# Shaping a nanobody against barrier-to-autointegration factor-like protein

The target is barrier-to-autointegration factor-like protein, a small, largely helical protein from amniotes. The nanobody's site is a mostly nonpolar helical surface bordered by loops that carry both polar and nonpolar side chains.

Target sequence: ELTPRLRAFLSEPIGEKDVSWVDGVSHQLAINLITKGFNKAYILLGQFLLMHKNEAEFQKWLIYCCGATEYEAQQSSNCLKEWCACFL

Starting nanobody: QLQLVESGGGLVQAGGSMRLSCAASGSISNDFMGWHRQAPGKQRELVAAILIGSTYYDDSVKGRFTISRDNTKNTVYLQMNSLKVEDTAVYYCARLDLRRARYDYWGQGTQVTVSS

Predicted starting complex, target first:
Amino acid sequence: ELTPRLRAFLSEPIGEKDVSWVDGVSHQLAINLITKGFNKAYILLGQFLLMHKNEAEFQKWLIYCCGATEYEAQQSSNCLKEWCACFL
Amino acid sequence: QLQLVESGGGLVQAGGSMRLSCAASGSISNDFMGWHRQAPGKQRELVAAILIGSTYYDDSVKGRFTISRDNTKNTVYLQMNSLKVEDTAVYYCARLDLRRARYDYWGQGTQVTVSS
Repeated sequence: ELTPRLRAFLSEPIGEKDVSWVDGVSHQLAINLITKGFNKAYILLGQFLLMHKNEAEFQKWLIYCCGATEYEAQQSSNCLKEWCACFL
Repeated sequence: QLQLVESGGGLVQAGGSMRLSCAASGSISNDFMGWHRQAPGKQRELVAAILIGSTYYDDSVKGRFTISRDNTKNTVYLQMNSLKVEDTAVYYCARLDLRRARYDYWGQGTQVTVSS
């Protein structure tokens, strides 16, 4: 299911986009991520890659370490998964 | 252009400890940095990695190895405890280009030999 936000994210290389560009990253989640040093989308992608694209582990990390809701974690995980499928 | 130089390898008895260092020629504070190893006749494998404050460990080293980073020295460390003969390998430090999801810089490697 492609939201307009997900479609926009997939339409171009990740570049220097802020972390708030990742579908599912709310304003509050972005603040939390920035505080932890994840201010760019590519850095959050790095975390997903560190976890070997394991969506369940990535979602748990977002929820328990970054304060994401389950919905936010699912959306963000899907966004990065789809990006990897398109560009890797 | 980033340069990575590993040090700290050598011969150690099984059960012993060793710390590897990877000195970078520039800032690595936001970089995905990994330690890989290659045993004779085997493919290079990721052993541990660090990004910001998050770490990854291969199951074969979990609980025994610790990766850390000192951003003021642009250095990544691998503390290896309870070493086993099967840990014998050349250990490489590498940086992942996050935008391309490919390692773009590698060190020359440092030999770790664990004797029984």

Every structure and binding effect here is a computer prediction, not a measurement. Residues are numbered sequentially along each chain, without an antibody numbering scheme. Each mutant alters the nanobody's binding loops, CDR1 to CDR3, and is compared with the working design, the best sequence up to that point.

## Tyr56→Arg

Problem: What does Tyr56→Arg do in CDR2?

Solution: The replacement is predicted to be neutral and is not kept. Both side chains lie against the target's Leu50 and His52. Arginine trades tyrosine's hydrogen bond to His52 for a salt bridge with target Glu57, apparently an even exchange.

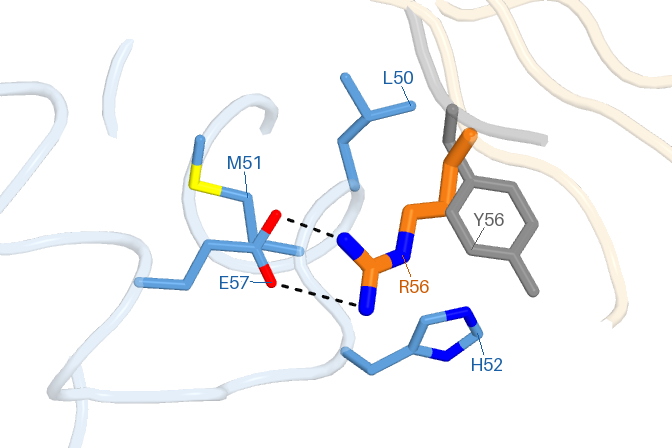
Tyr56→Arg, with the old side chain gray, the new one orange, and target Leu50, Met51, His52 and Glu57 blue. Dashes in these pictures mark polar contacts in a single prediction; the text counts only contacts that most of the models share.

## Ser54→Arg

Problem: How does Ser54→Arg fare in the same loop?

Solution: It comes out far behind in the prediction. Serine hydrogen-bonds to target Gln47, and the much longer arginine probably cannot fit that space. The mutant cannot be placed reliably on the target, so its own contacts are unknown.

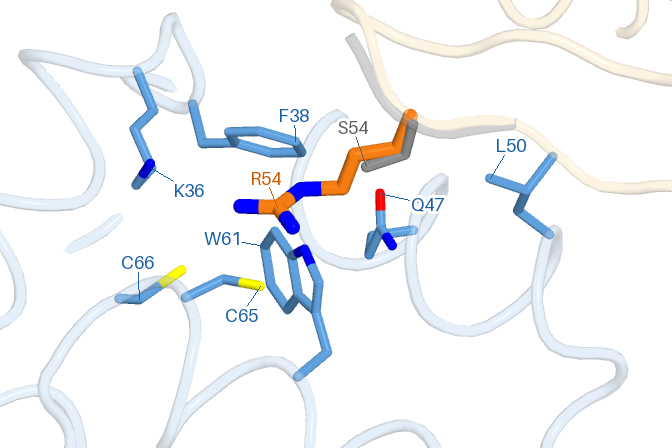
Ser54→Arg overlaid on the earlier pose, near target Phe38, Gln47, Leu50 and Trp61.

## Arg99→Leu

Problem: What follows from Arg99→Leu in CDR3?

Solution: This mutant is predicted to bind far worse. Arginine rests against target Ile14, Gly15 and Tyr42, hydrogen-bonds to the Gly15 backbone and forms a salt bridge with Glu16. Leucine can supply neither polar interaction, which may be why no convincing complex emerges.

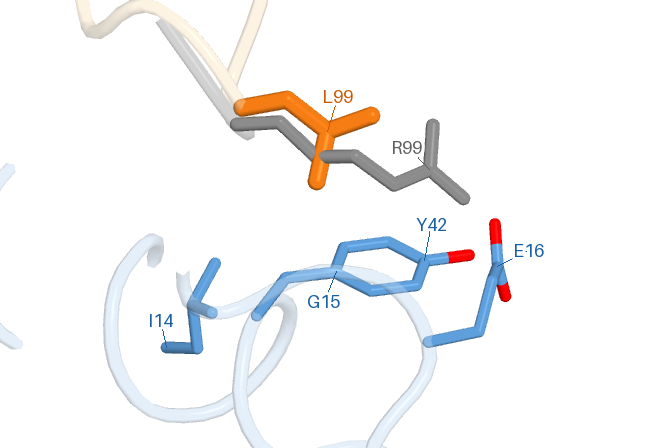
Arg99→Leu beside target Ile14, Gly15, Glu16 and Tyr42.

## Arg99→Tyr

Problem: What about an aromatic side chain, with Arg99→Tyr?

Solution: The replacement is predicted to be strongly deleterious, and the binding geometry is uncertain. Tyrosine can donate a hydrogen bond, but it has no positive charge to pair with target Glu16, so polarity alone seems insufficient.

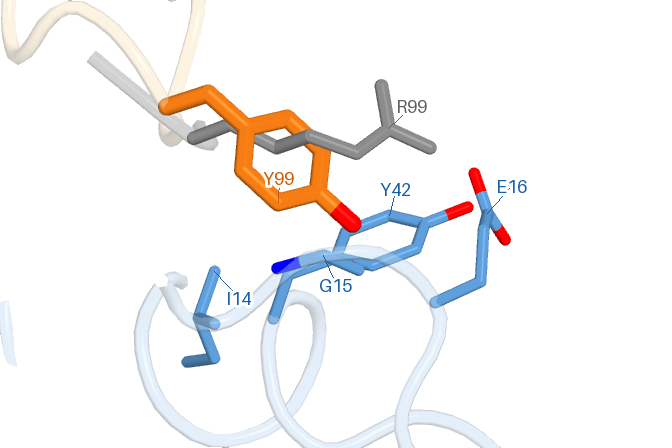
Arg99→Tyr overlaid on the earlier pose, with target Ile14, Gly15, Glu16 and Tyr42.

## Asp31→Asn, Gly53→Asp and Leu96→Gln

Problem: How do Asp31→Asn in CDR1, Gly53→Asp in CDR2 and Leu96→Gln in CDR3 act together?

Solution: They fall far behind in the prediction, with no dependable model of the complex. Asp31 and Gly53 have no steady contact with the target, and Leu96 only grazes its Leu49, so contacts do not explain the loss. Altered loop shape is possible, but no single replacement can be blamed.

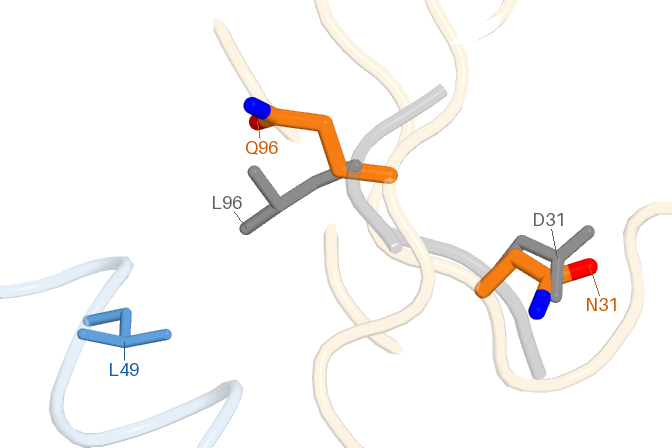
Leu96→Gln and Asp31→Asn, shown with target Leu49.

## Phe32→Ala

Problem: What is the effect of Phe32→Ala in CDR1?

Solution: Predicted binding is far worse. The phenylalanine ring covers target Leu50, a natural pairing of nonpolar groups. The mutant's placement is unresolved, but alanine's methyl group is probably too short to do the same job.

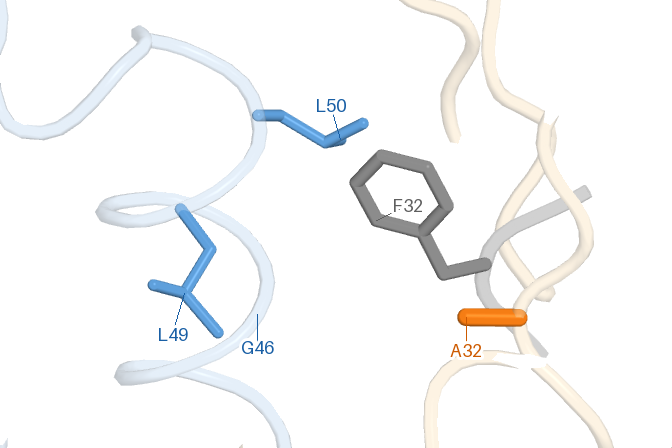
Phe32→Ala near target Gly46, Leu49 and Leu50.

## Ser54→Leu, Arg99→His and Arg100→Phe

Problem: What happens when Ser54→Leu in CDR2 joins Arg99→His and Arg100→Phe in CDR3?

Solution: The combination is predicted to be highly deleterious and yields no trustworthy complex. Leucine cannot reproduce serine's hydrogen bond to target Gln47, and the mostly uncharged histidine is a poor partner for target Glu16. Arg100 only brushes target Leu88. The lost polar interactions are plausible causes, though the effects cannot be separated.

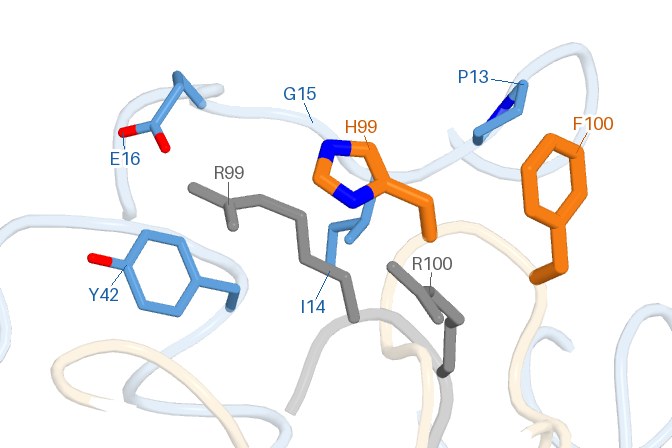
Arg99→His and Arg100→Phe, with target Ile14, Gly15, Glu16 and Tyr42.

## Leu98→Trp

Problem: How does CDR3 respond to Leu98→Trp?

Solution: The mutant comes out far behind in the prediction. Leucine sits against target Tyr42 and Gly46, where glycine's lack of a side chain allows a close approach to the helix. Tryptophan is probably too bulky there, although there is no reliable structure to confirm a clash.

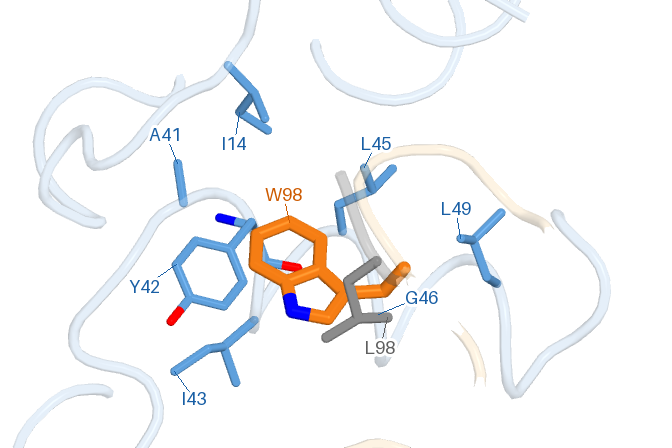
Leu98→Trp overlaid on the earlier pose, near target Tyr42, Ile43, Leu45 and Gly46.

## Ile52→Ala, Leu98→Gln and Arg99→Leu

Problem: What comes of combining Ile52→Ala in CDR2 with Leu98→Gln and Arg99→Leu?

Solution: The mutant is predicted to bind far worse, with no clear position on the target. Alanine shortens the side chain that meets target Gly37 and Phe38, while glutamine makes the one facing target Tyr42 and Gly46 polar. Arg99→Leu alone already gives a large predicted loss, so the cost of the other replacements is unknown.

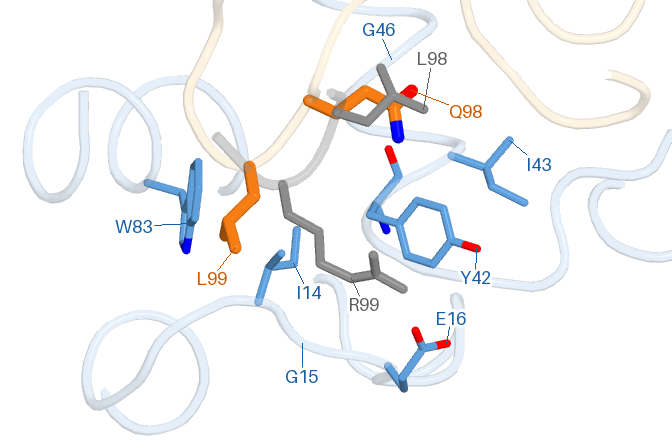
Arg99→Leu and Leu98→Gln overlaid on the earlier pose, with target Ile14, Glu16, Tyr42 and Gly46.

## Ile52→Phe

Problem: Where does Ile52→Phe leave the design?

Solution: It lands far behind in the prediction, and the starting sequence remains the working design. Isoleucine nestles against the target loop at Gly37 and Phe38. Phenylalanine is also nonpolar yet gives no settled complex, suggesting that its rigid ring is too large for the spot.

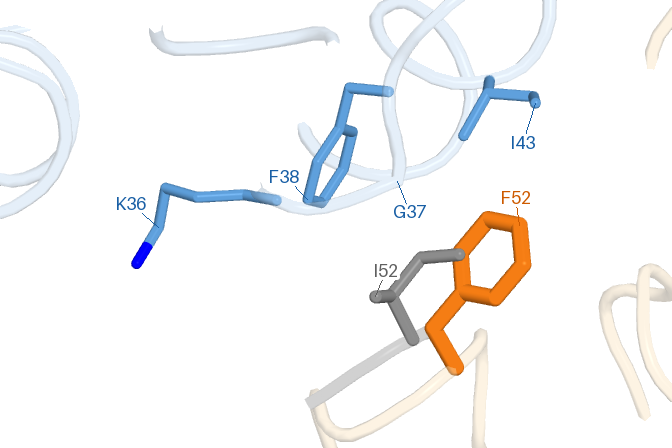
Ile52→Phe beside target Lys36, Gly37, Phe38 and Ile43.

## Ile52→Leu

Problem: How does Ile52→Leu compare with the working design?

Solution: It is predicted to bind better and becomes the working design. Leucine meets the same target residues, Gly37 and Phe38. Elsewhere, the nanobody's Phe32 gains contact with target Gly46, while its Leu51 loses contact with target Gln47. Leucine matches isoleucine in size but branches farther from the backbone, which may let CDR2 settle more comfortably.

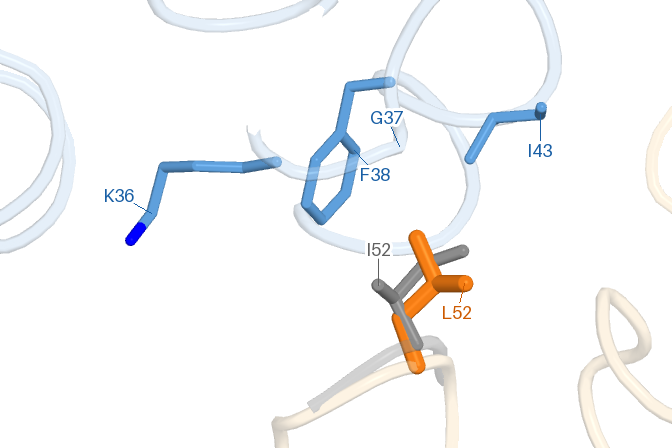
Ile52→Leu beside target Lys36, Gly37, Phe38 and Ile43.

## Ala49→Tyr

Problem: What does Ala49→Tyr do at the start of CDR2?

Solution: It is predicted to be strongly deleterious. Alanine only skims target Leu50, but light contact need not mean spare room. Tyrosine may crowd the target or neighbouring nanobody residues, though the complex is too uncertain to tell.

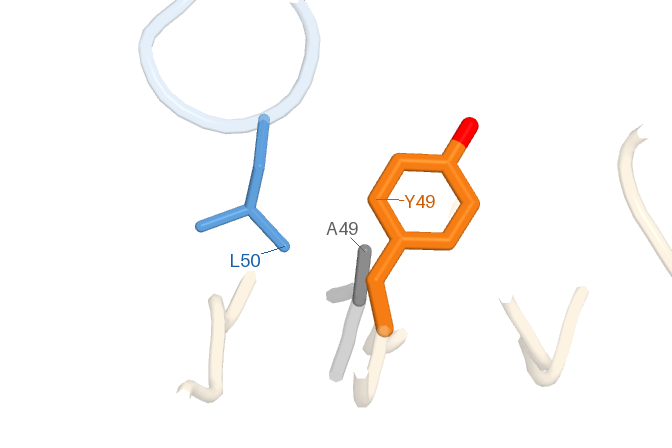
Ala49→Tyr near target Leu50.

## Arg99→Trp

Problem: How does Arg99→Trp fare in CDR3?

Solution: The prediction puts it far behind, without a well-defined binding mode. In the working design, arginine lies along target Ile14, Gly15 and Tyr42 and pairs with Glu16. Tryptophan offers ample surface but, like leucine and tyrosine, no charge, which again points to the salt bridge.

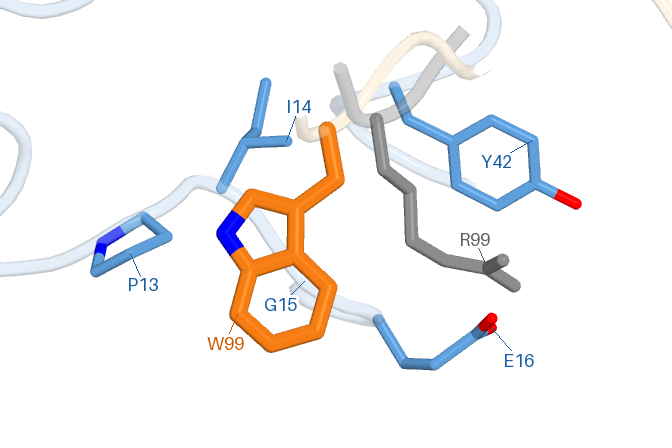
Arg99→Trp with target Pro13, Ile14, Gly15, Glu16 and Tyr42.

## Thr55→Ile

Problem: What changes with Thr55→Ile in CDR2?

Solution: The mutant comes out level in the prediction, so threonine stays. Either side chain makes only glancing contact with target Leu50, and the added nonpolar surface seems to go unused. The nanobody's Phe32 also loses its contact with target Gly46.

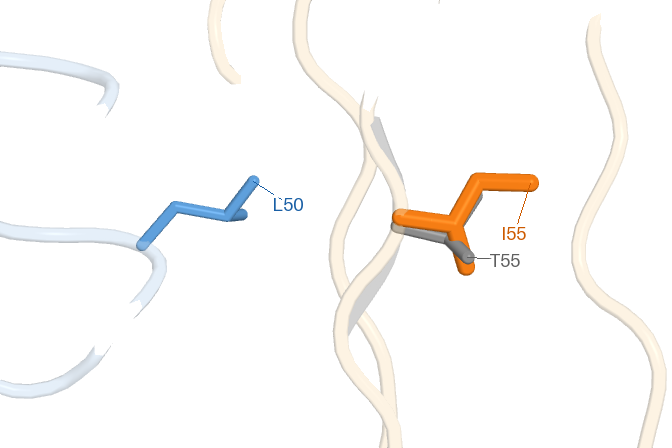
Thr55→Ile near target Leu50.

## Leu96→Tyr

Problem: What is the result of Leu96→Tyr in CDR3?

Solution: This mutant is predicted to bind far worse and cannot be positioned with confidence. Leucine's marginal contact with target Leu49 does not explain such a drop. It may instead support the shape of CDR3, an idea also consistent with the earlier mutant containing Leu96→Gln.

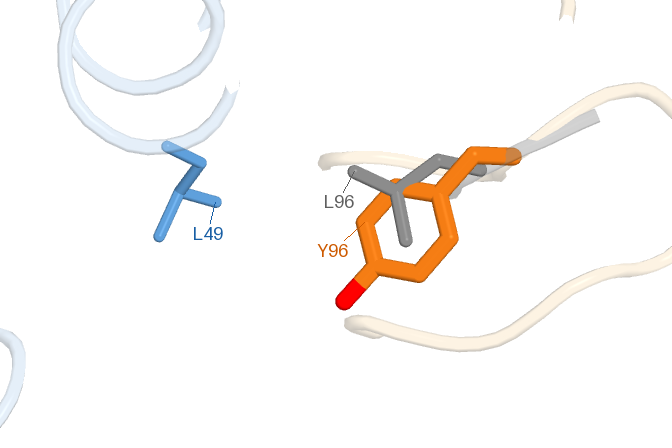
Leu96→Tyr near target Leu49.

## Ala101→Val

Problem: How does Ala101→Val play out farther along CDR3?

Solution: The replacement is predicted to be beneficial and joins Leu52 in the working design. Alanine reaches only target Leu88, whereas valine also touches target Leu49 and Trp83. Its extra methyl groups probably fill this nonpolar patch more fully. The nanobody's Phe32 loses contact with target Gly46, apparently an affordable loss.

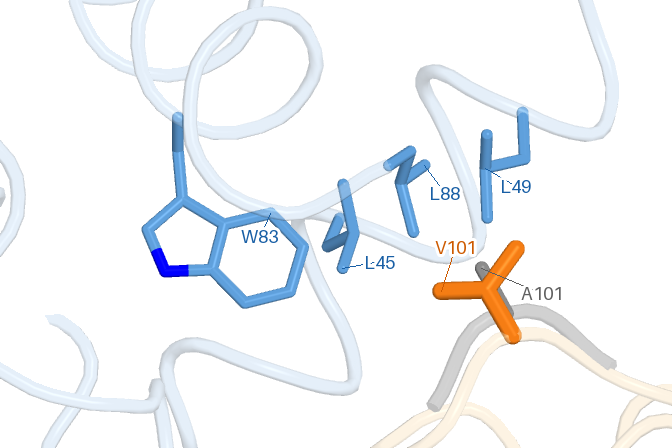
Ala101→Val among target Leu45, Leu49, Trp83 and Leu88.

## Tyr56→Arg, Arg99→Lys and Arg100→Lys

Problem: What do Tyr56→Arg in CDR2 and Arg99→Lys and Arg100→Lys in CDR3 do together?

Solution: They come out ahead in the prediction, and all are kept. Like tyrosine, Arg56 lies against target Leu50 and His52 and hydrogen-bonds to His52. Lys99 preserves the contacts with target Ile14, Gly15 and Tyr42 and the salt bridge to Glu16, fitting the idea that positive charge matters here. Lys100, like arginine, hardly reaches target Leu88.

These unchanged contacts do not explain the gain. Tyr56→Arg alone is predicted to be neutral in the starting design and neither lysine is tested separately, so the credit belongs to the combination.

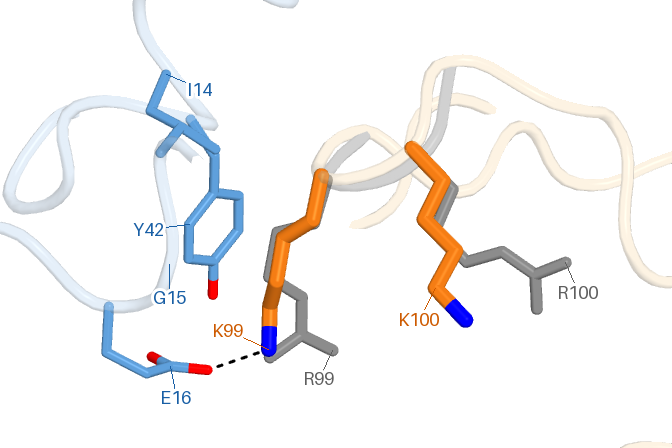
Arg99→Lys and Arg100→Lys, with target Ile14, Gly15, Glu16 and Tyr42.

## The resulting design

The best design overall carries Ile52→Leu, Tyr56→Arg, Arg99→Lys, Arg100→Lys and Ala101→Val. It is predicted to bind far better than the start, with a confidently modelled interface.

Final nanobody: QLQLVESGGGLVQAGGSMRLSCAASGSISNDFMGWHRQAPGKQRELVAAILLGSTRYDDSVKGRFTISRDNTKNTVYLQMNSLKVEDTAVYYCARLDLKKVRYDYWGQGTQVTVSS

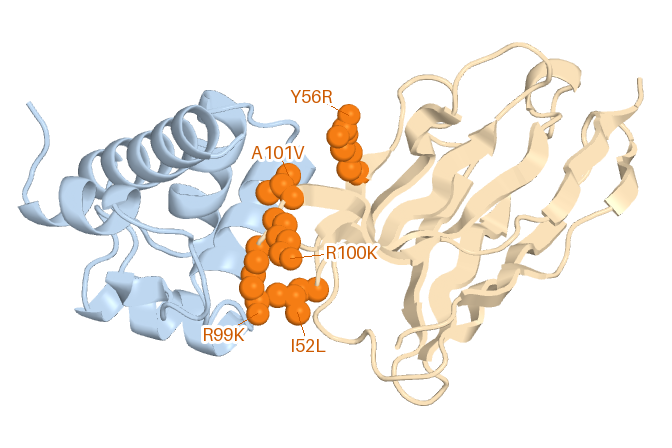
The final complex, with the target pale blue, the nanobody pale orange and side chains that differ from the start as orange spheres.

## What this target wants from a binder

The predictions favor a closely fitted nonpolar core. The nanobody's Phe32 covers target Leu49 and Leu50, its Leu51 meets target Gly46, and its Leu98 lies against target Tyr42 and Gly46. Around that core, they prefer leucine at position 52, facing target Gly37 and Phe38, and valine at 101, facing target Leu49 and Leu88.

Among polar contacts, they favor a long, positively charged side chain at position 99, lysine or arginine, to pair with target Glu16, and a small hydrogen-bonding serine at 54 for target Gln47. Position 56 accepts tyrosine or arginine against target Leu50 and His52.

The predictions argue against removing the charge at 99, trimming the ring at 32, placing arginine at 54, or putting large aromatics at nanobody positions 49, 52, 96 or 98. On this surface, they favor modest changes in shape that preserve the chemistry of each contact.